A tryptophan stands out at the end of a run of polar loop residues in the target, protein GUCD1 from Cucujiformia. Those residues and a helix bearing hydrophobic side chains help form the site addressed by a 69-residue minibinder. Nothing here is measured: structures and outcomes alike are computed predictions.

Target sequence: MEQTSELDCKEIASIKDAPQKHHIELLHYRQKSNWDCGVSCVLMVLPNKHRQHLTKNLSKICKSEGFNKSTWTIDLCYLLKKYEVQHVFYTVTIGVHEGYRGNSFYHQILTKDENRVKVKFRDASKNKIPVRKASISILHIIEQLLNGPIIILTNARLLYCDICKSNKISNELRKCLPWPTTYQGHYIVLCGYDIERQRVFYRNPSFGDRKYASNEESQRELLKKGGFCRCMCHVGVHFGRSA

Starting binder: MSEPMRRLYREMQRLRPRGLLRDVARRALETGDEDLFDALFNVFNEAFGLLDEGITREDFREVLREFVR

Computed backbone of the complex, before any changes:
Amino acid sequence: MEQTSELDCKEIASIKDAPQKHHIELLHYRQKSNWDCGVSCVLMVLPNKHRQHLTKNLSKICKSEGFNKSTWTIDLCYLLKKYEVQHVFYTVTIGVHEGYRGNSFYHQILTKDENRVKVKFRDASKNKIPVRKASISILHIIEQLLNGPIIILTNARLLYCDICKSNKISNELRKCLPWPTTYQGHYIVLCGYDIERQRVFYRNPSFGDRKYASNEESQRELLKKGGFCRCMCHVGVHFGRSA
Amino acid sequence: MSEPMRRLYREMQRLRPRGLLRDVARRALETGDEDLFDALFNVFNEAFGLLDEGITREDFREVLREFVR
Repeated sequence: MEQTSELDCKEIASIKDAPQKHHIELLHYRQKSNWDCGVSCVLMVLPNKHRQHLTKNLSKICKSEGFNKSTWTIDLCYLLKKYEVQHVFYTVTIGVHEGYRGNSFYHQILTKDENRVKVKFRDASKNKIPVRKASISILHIIEQLLNGPIIILTNARLLYCDICKSNKISNELRKCLPWPTTYQGHYIVLCGYDIERQRVFYRNPSFGDRKYASNEESQRELLKKGGFCRCMCHVGVHFGRSA
Repeated sequence: MSEPMRRLYREMQRLRPRGLLRDVARRALETGDEDLFDALFNVFNEAFGLLDEGITREDFREVLREFVR
């Protein structure tokens, strides 16, 4: 059931005079490892000078930030703050979600990362990293895209593209492989929308330099699955002198 | 081919439903469809850890060429 705080596209246009289409230009970055999709998304939203610096110093920065081969959304927020990028982190859970303890796969990850993540959440306010506990709707995403791109954690298996249809083939291929079906947390960058066509545009670091689109219903399904959309980092675009 | 690539090739030869895999691989190679190729690479990367083994996309393309011969 949609509540009054989740406005549909017509209500957004009526209230905020929102454009029917919106597009954010980003330089694409293809991930180079299984673990660095989140860092790749940060690279896409960084200004060119900072992007070059992060690329050159990735190993040193990973070590000092403590997220070697296991990144959480709060880690990405600290990385954005390092480069003075204005952002807001939306999450349904502040800290480490207890539901991860019941999953044997995530239990191993949790024991490795728990202290780092707890400390980073505890210190976020002191480090001027805004963290907001919120449930995110598709209308909220559309509203926030007017102010900048969004790095969002998704389930890769649920991510569909209306234009290329490649994920349908991917799901058929997975049936041929011995690997069991599991949750695959994956970061992408939302970079626009088209209200008339009911599409949200995104860049996927596991694919080449292409803008992909999913329809509004597909994005609602991602949001409704709870744990898949518990974390979103909205990155604001600031023109002129950096704050 | 490197040893990780040879290991991948041997694992691919053991996959039971080869028809779909071979058809998709052949189509990706013949058409140059980068989205289809990336979909293949990403699925195999999930299953076999290609990036962790140091198998590049070009390496994977070479393995696919041998697989569809």

Each mutant makes one edit to the working design, the best binder so far.

The binder's D38, in helix 3, forms a salt bridge with target R30, rests against F207 and hydrogen-bonds to the backbone of G208. Is D38V predicted to improve on the working design?

Result: No, it is a step backward. The mutant cannot be placed on the target with confidence. Valine offers neither charge nor side-chain hydrogen bonds, so the aspartate probably acts as a polar anchor.

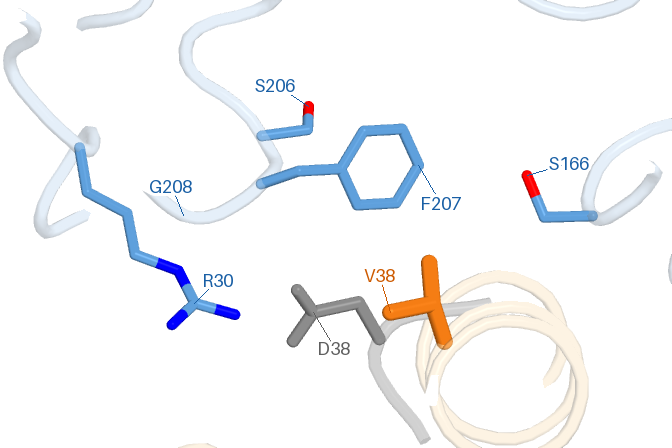
D38V near target R30, F207 and G208, with the old side chain gray, the new one orange and target residues blue. These views use one predicted model apiece and draw its polar contacts as dashes; a bond that most other predictions lack is treated as absent in the text.

Further along helix 3, N45 hydrogen-bonds to target N34. Would N45S hurt the binder's predicted grip?

Result: No, binding should hold steady in the model. Serine still bonds to N34 and adds a backbone hydrogen bond, though the binder's L20 loses target L173 and its R57 loses target S206. A smaller polar residue seems adequate, but with no gain, N45 stays.

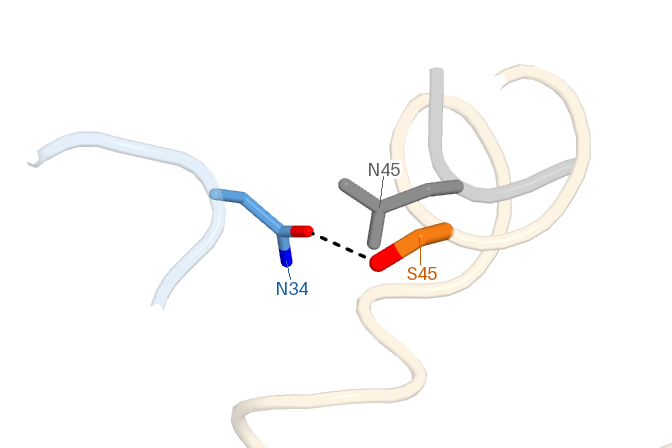
N45S beside target N34.

R27, in the binder's helix 2, only grazes target I169. If the working design acquires R27V, which way does predicted binding move?

Result: Probably nowhere. Valine finds no consistent contact with the target, which suggests that the position is too peripheral to matter much. R27 is retained.

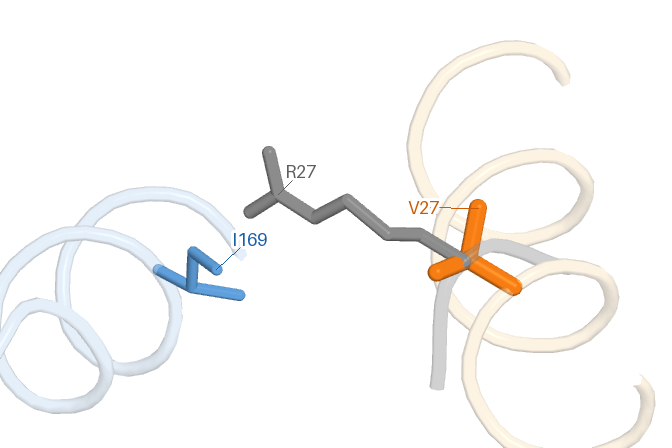
R27V with target I169.

N42, in the middle of helix 3, touches target S206 and hydrogen-bonds to its backbone. Is N42S predicted to be an improvement?

Result: No, the two are roughly equal, and N42 remains. Serine gives up the bond and lies against target F207, while the binder's F48 reaches target P178. The new contacts may offset the losses.

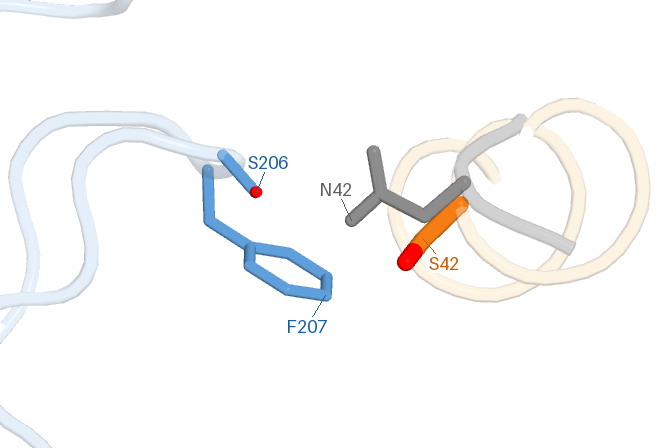
N42S beside target S206 and F207.

N42F puts an aromatic ring in place of that same asparagine next to target S206. Would it loosen the modelled hold?

Result: Yes, binding is predicted to weaken. Phenylalanine meets target A156, S206 and F207, but the hydrogen bond is gone, and the binder's L20 and L51 lose target L173 and K32, respectively. The ring may be too bulky to let the rest of the binder settle.

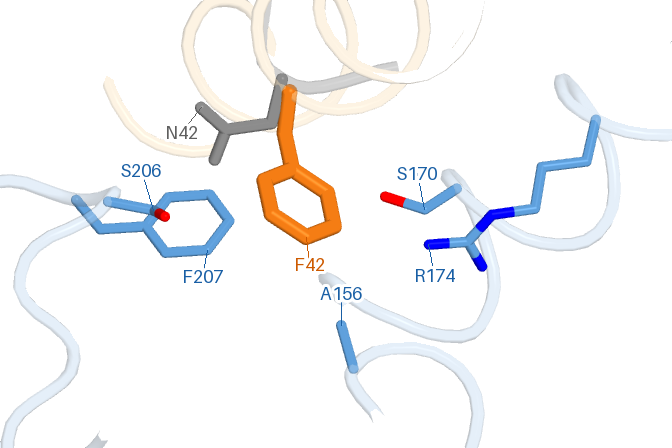
N42F among target A156, S206 and F207.

N42L swaps the amide that bonds to target S206 for a nonpolar group of similar size. Where does predicted binding go?

Result: Most likely it stays flat, so the asparagine is kept. Leucine leans on target F207, and the binder's D38 loses its bond to target G208. With serine and leucine tolerated but phenylalanine penalized, size appears to matter more here than polarity.

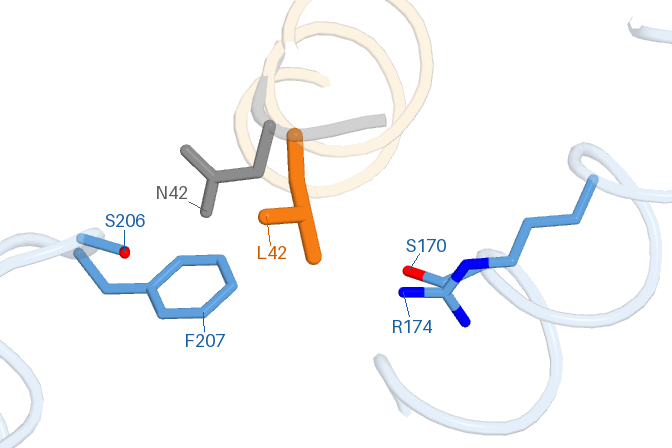
N42L near target S206 and F207.

In the binder's loop after helix 3, L51 lies against target K32 and S33. Is L51R expected to outdo the working design?

Result: Yes, it is an improvement, and L51R is carried forward. Arginine contacts target Q31 and S33, while the binder's L21 takes over from P17 against target C176. A long side chain with a polar tip plausibly suits this polar target loop better than leucine does.

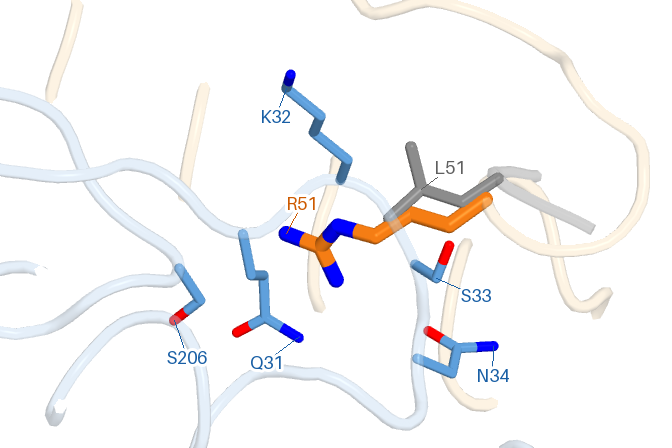
L51R alongside target Q31, K32 and S33.

R51D reverses the charge of the new arginine, which lies along target Q31 and S33. Would that harm predicted binding?

Result: Yes, the modelled grip weakens. Aspartate touches target S33 and bonds to the backbone of N34, but the binder's neighbouring D52 loses its own hold on N34. Adjacent acids may compete, and aspartate lacks arginine's reach.

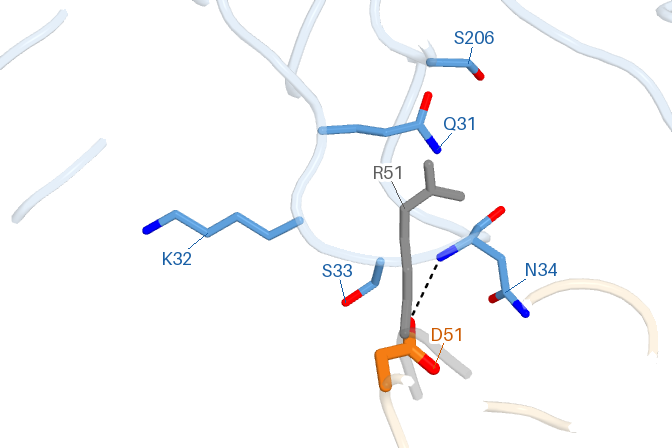
R51D with target Q31, S33 and N34.

V43, in helix 3, nestles among target S170, L173, R174 and L177. With V43T, in which direction does predicted binding move?

Result: Downward, most likely. Threonine hydrogen-bonds to target S170 but loses valine's packing. Since the two are nearly the same shape, the likely cost is placing a hydroxyl against a largely nonpolar surface.

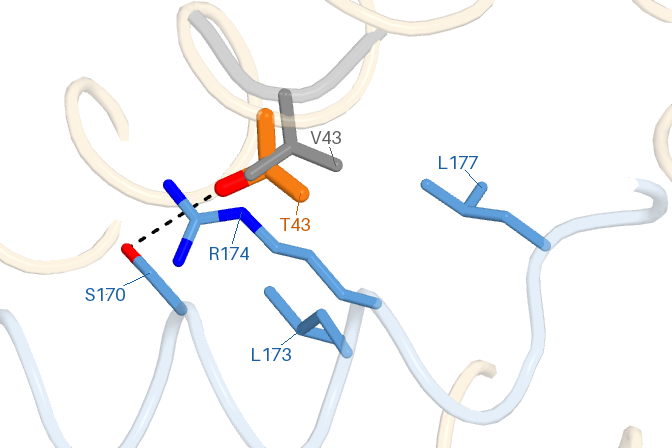
V43T among target S170, L173, R174 and L177.

The binder's loop residue D52 touches target N34 and hydrogen-bonds to it. Does D52A make a better design in the prediction?

Result: No, it is a large step backward, and no reliable bound arrangement emerges. Alanine may remove a bond that steadies the loop while offering nothing in exchange.

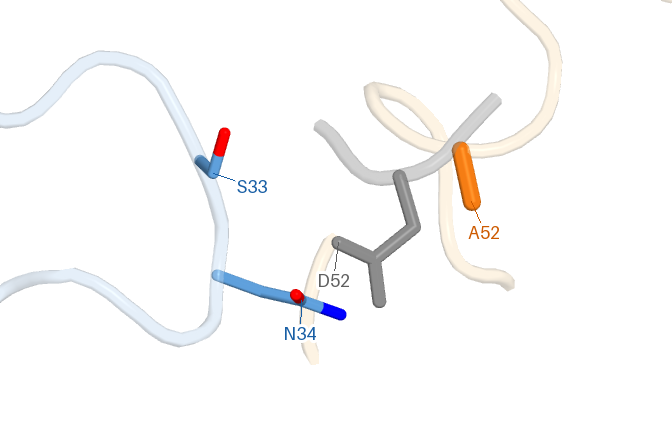
D52A beside target S33 and N34.

V43F enlarges the binder's valine that sits among target S170, L173, R174 and L177. Would the predicted grip suffer?

Result: Yes, it is expected to weaken. Phenylalanine keeps target L173, R174 and L177 but not S170, and the binder's L15, L21 and V24 lose contacts along the same stretch. The ring probably props its neighbours away. Taken with threonine, this points to a need for a compact, nonpolar residue.

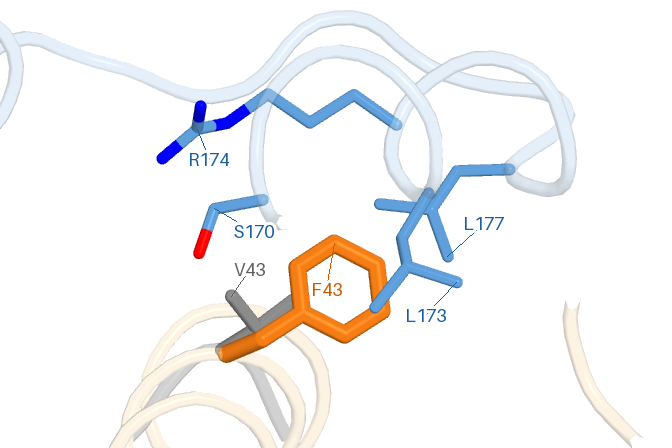
V43F with target S170, L173, R174 and L177.

D52G removes altogether the binder side chain that touches and bonds to target N34. If the working design takes this edit, what happens to predicted binding?

Result: It most likely rises, and D52G joins L51R in the working design. Glycine only brushes target W35 and K69, but the binder shifts. Its E34 gains a salt bridge with target R30, its F41 meets target S33 and its L15 meets target W179, while helix 2 sheds some contacts. Because alanine fares so poorly, the benefit probably comes from backbone conformations open to glycine, rather than from simply removing the acid.

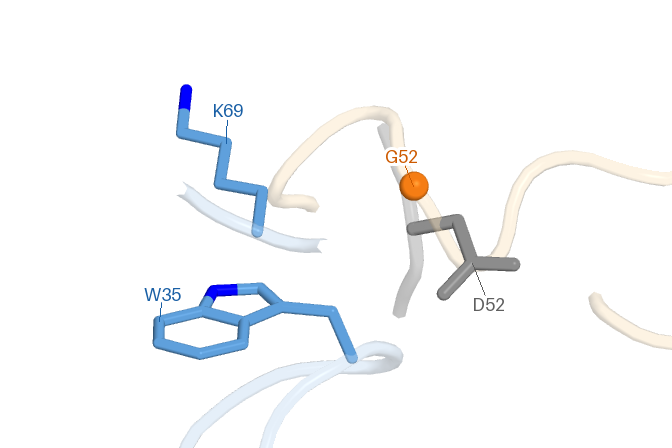
D52G near target W35 and K69, with the old binder laid onto the new pose.

A47, late in helix 3, rests against target W179. Is A47S predicted to be an advance?

Result: No, it is far worse. Serine touches target L177 and bonds to the backbone of P178, but the binder shifts and its E34, F41 and L15 lose the contacts just gained. Satisfying the hydroxyl may draw the helix out of a better position.

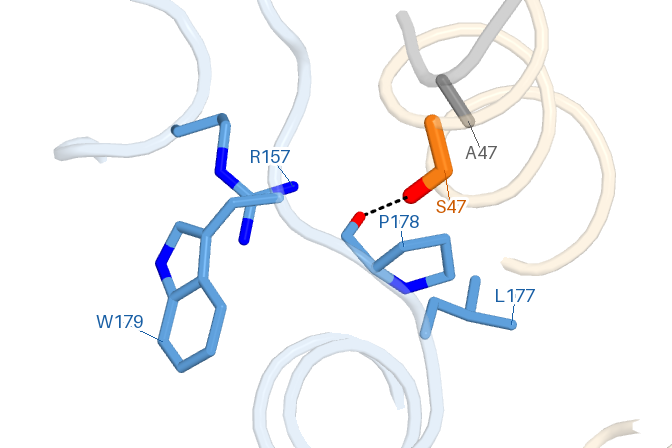
A47S beside target L177, P178 and W179.

R57, in the binder's helix 4, lies against target R30 despite their like charges. It bonds to the backbones of target Q31 and S206, and its own backbone pairs with that of target K32. Would R57W weaken the modelled hold?

Result: Yes, and by a large margin. Tryptophan spreads over target R30 through S33 and S206 and keeps the K32 pairing, but the bonds to Q31 and S206 vanish. The binder's N42 also loses its bond to the S206 backbone. Broad contact apparently cannot replace arginine's hydrogen bonds.

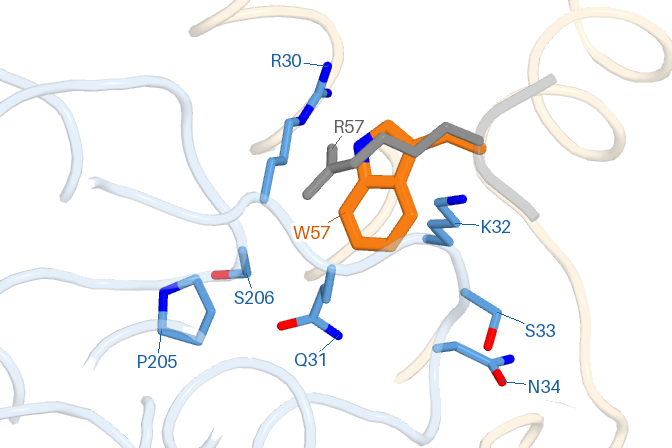
R57W among target R30, Q31, K32, S33 and S206.

R57D replaces that arginine, bonded to target Q31 and S206, with a charge opposite to that of target R30. Which way is binding expected to go?

Result: Sharply downward. Aspartate hardly reaches R30, the binder shifts, and its E34 loses the salt bridge to that residue. Both substitutions suggest that arginine's length and hydrogen-bond donors outweigh any repulsion.

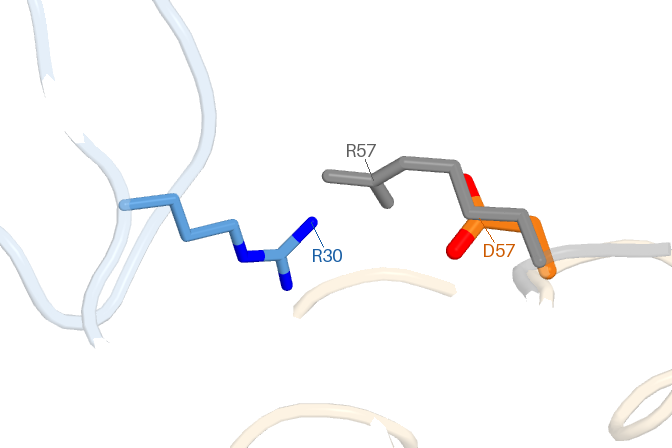
D57 from the R57D edit near target R30, with the old binder laid onto the new pose.

L15, in the binder's loop before helix 2, touches target P178 and W179. Is L15R predicted to beat the working design?

Result: No, it falls behind. Arginine keeps W179 but loses P178, even as the binder's L20 and V24 regain target C176 and L173. These rings probably favor leucine's branched, nonpolar surface over a flexible, charged chain.

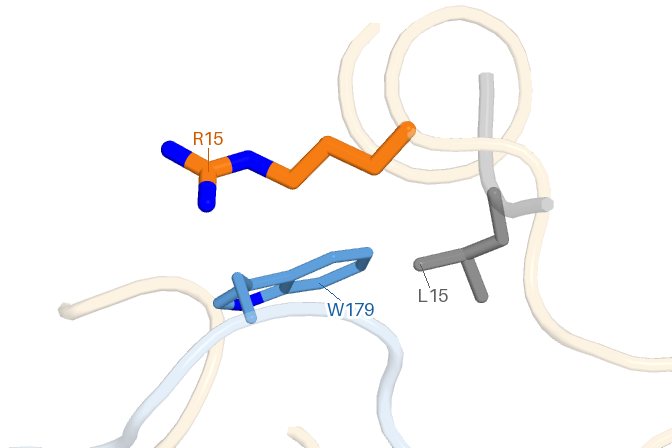
L15R beside target W179, with the old binder laid onto the new pose.

The binder's loop residue L50 makes a backbone hydrogen bond to target N34. Would L50M hurt predicted binding?

Result: No, it is expected to improve it, and L50M is carried forward. Methionine keeps the same bond, and the binder's I55 gains a backbone hydrogen bond to target S33. The unbranched side chain may let the loop settle, though its own contacts do not explain the gain.

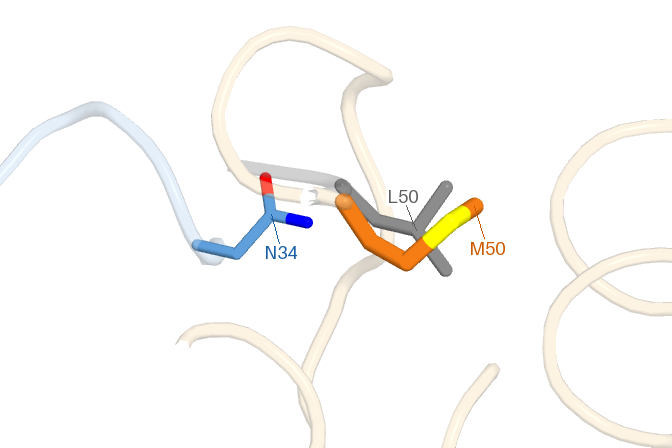
L50M with target N34.

In the same loop, G54 also bonds through its backbone to target N34. If the working design acquires G54Y, where does predicted binding head?

Result: Steeply downward, so G54 stays. Tyrosine reaches target W35 and K69, and some packing appears elsewhere, but the backbone bond is lost. The binder's F41 also leaves target N34, and its N42 loses a bond to target S206. The loop probably needs glycine's flexibility to fit around N34.

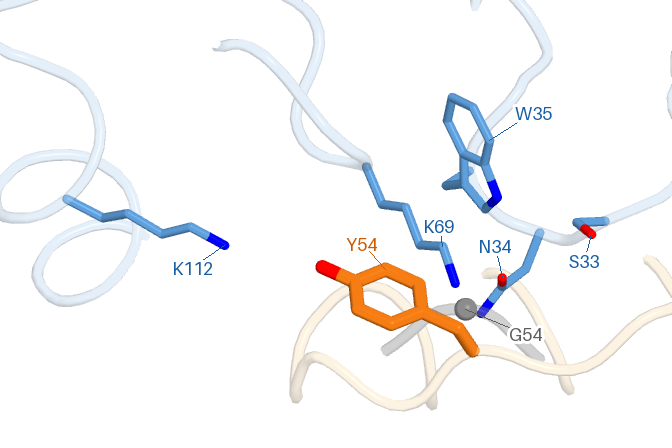
G54Y near target N34, W35 and K69.

The best design overall combines L50M, L51R and D52G. It is predicted to be far better than the start, and its interface is modelled with confidence.

Final binder: MSEPMRRLYREMQRLRPRGLLRDVARRALETGDEDLFDALFNVFNEAFGMRGEGITREDFREVLREFVR

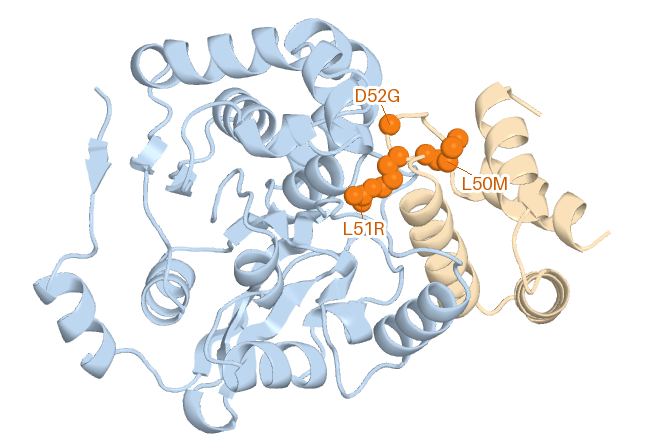
The whole final complex, with the target pale blue, the binder pale orange and the side chains that differ from the start as orange spheres.

Against this target, the predictions favor a binder that joins nonpolar packing to a network of hydrogen bonds. On the nonpolar side, the target stretch from I169 to W179 suits a compact valine at binder position 43, alanine at 47 and leucine at 15. On the polar side, the binder's acidic E34 and D38 pair with target R30, while its R57 reaches the backbones of target Q31 and S206. Binder position 42 accepts small or medium side chains, polar or not.

Around target S33 and N34, the predictions favor a pliable binder loop that bonds through its backbone, with methionine at 50, arginine at 51 and glycine at 52 and 54. They disfavor aromatic bulk at binder positions 42, 43, 54 and 57, hydroxyls at 43 and 47, aspartate at 51 and 57, arginine at 15, valine at 38 and alanine at 52. New contacts at one position are a poor guide unless the rest of the modelled interface holds too.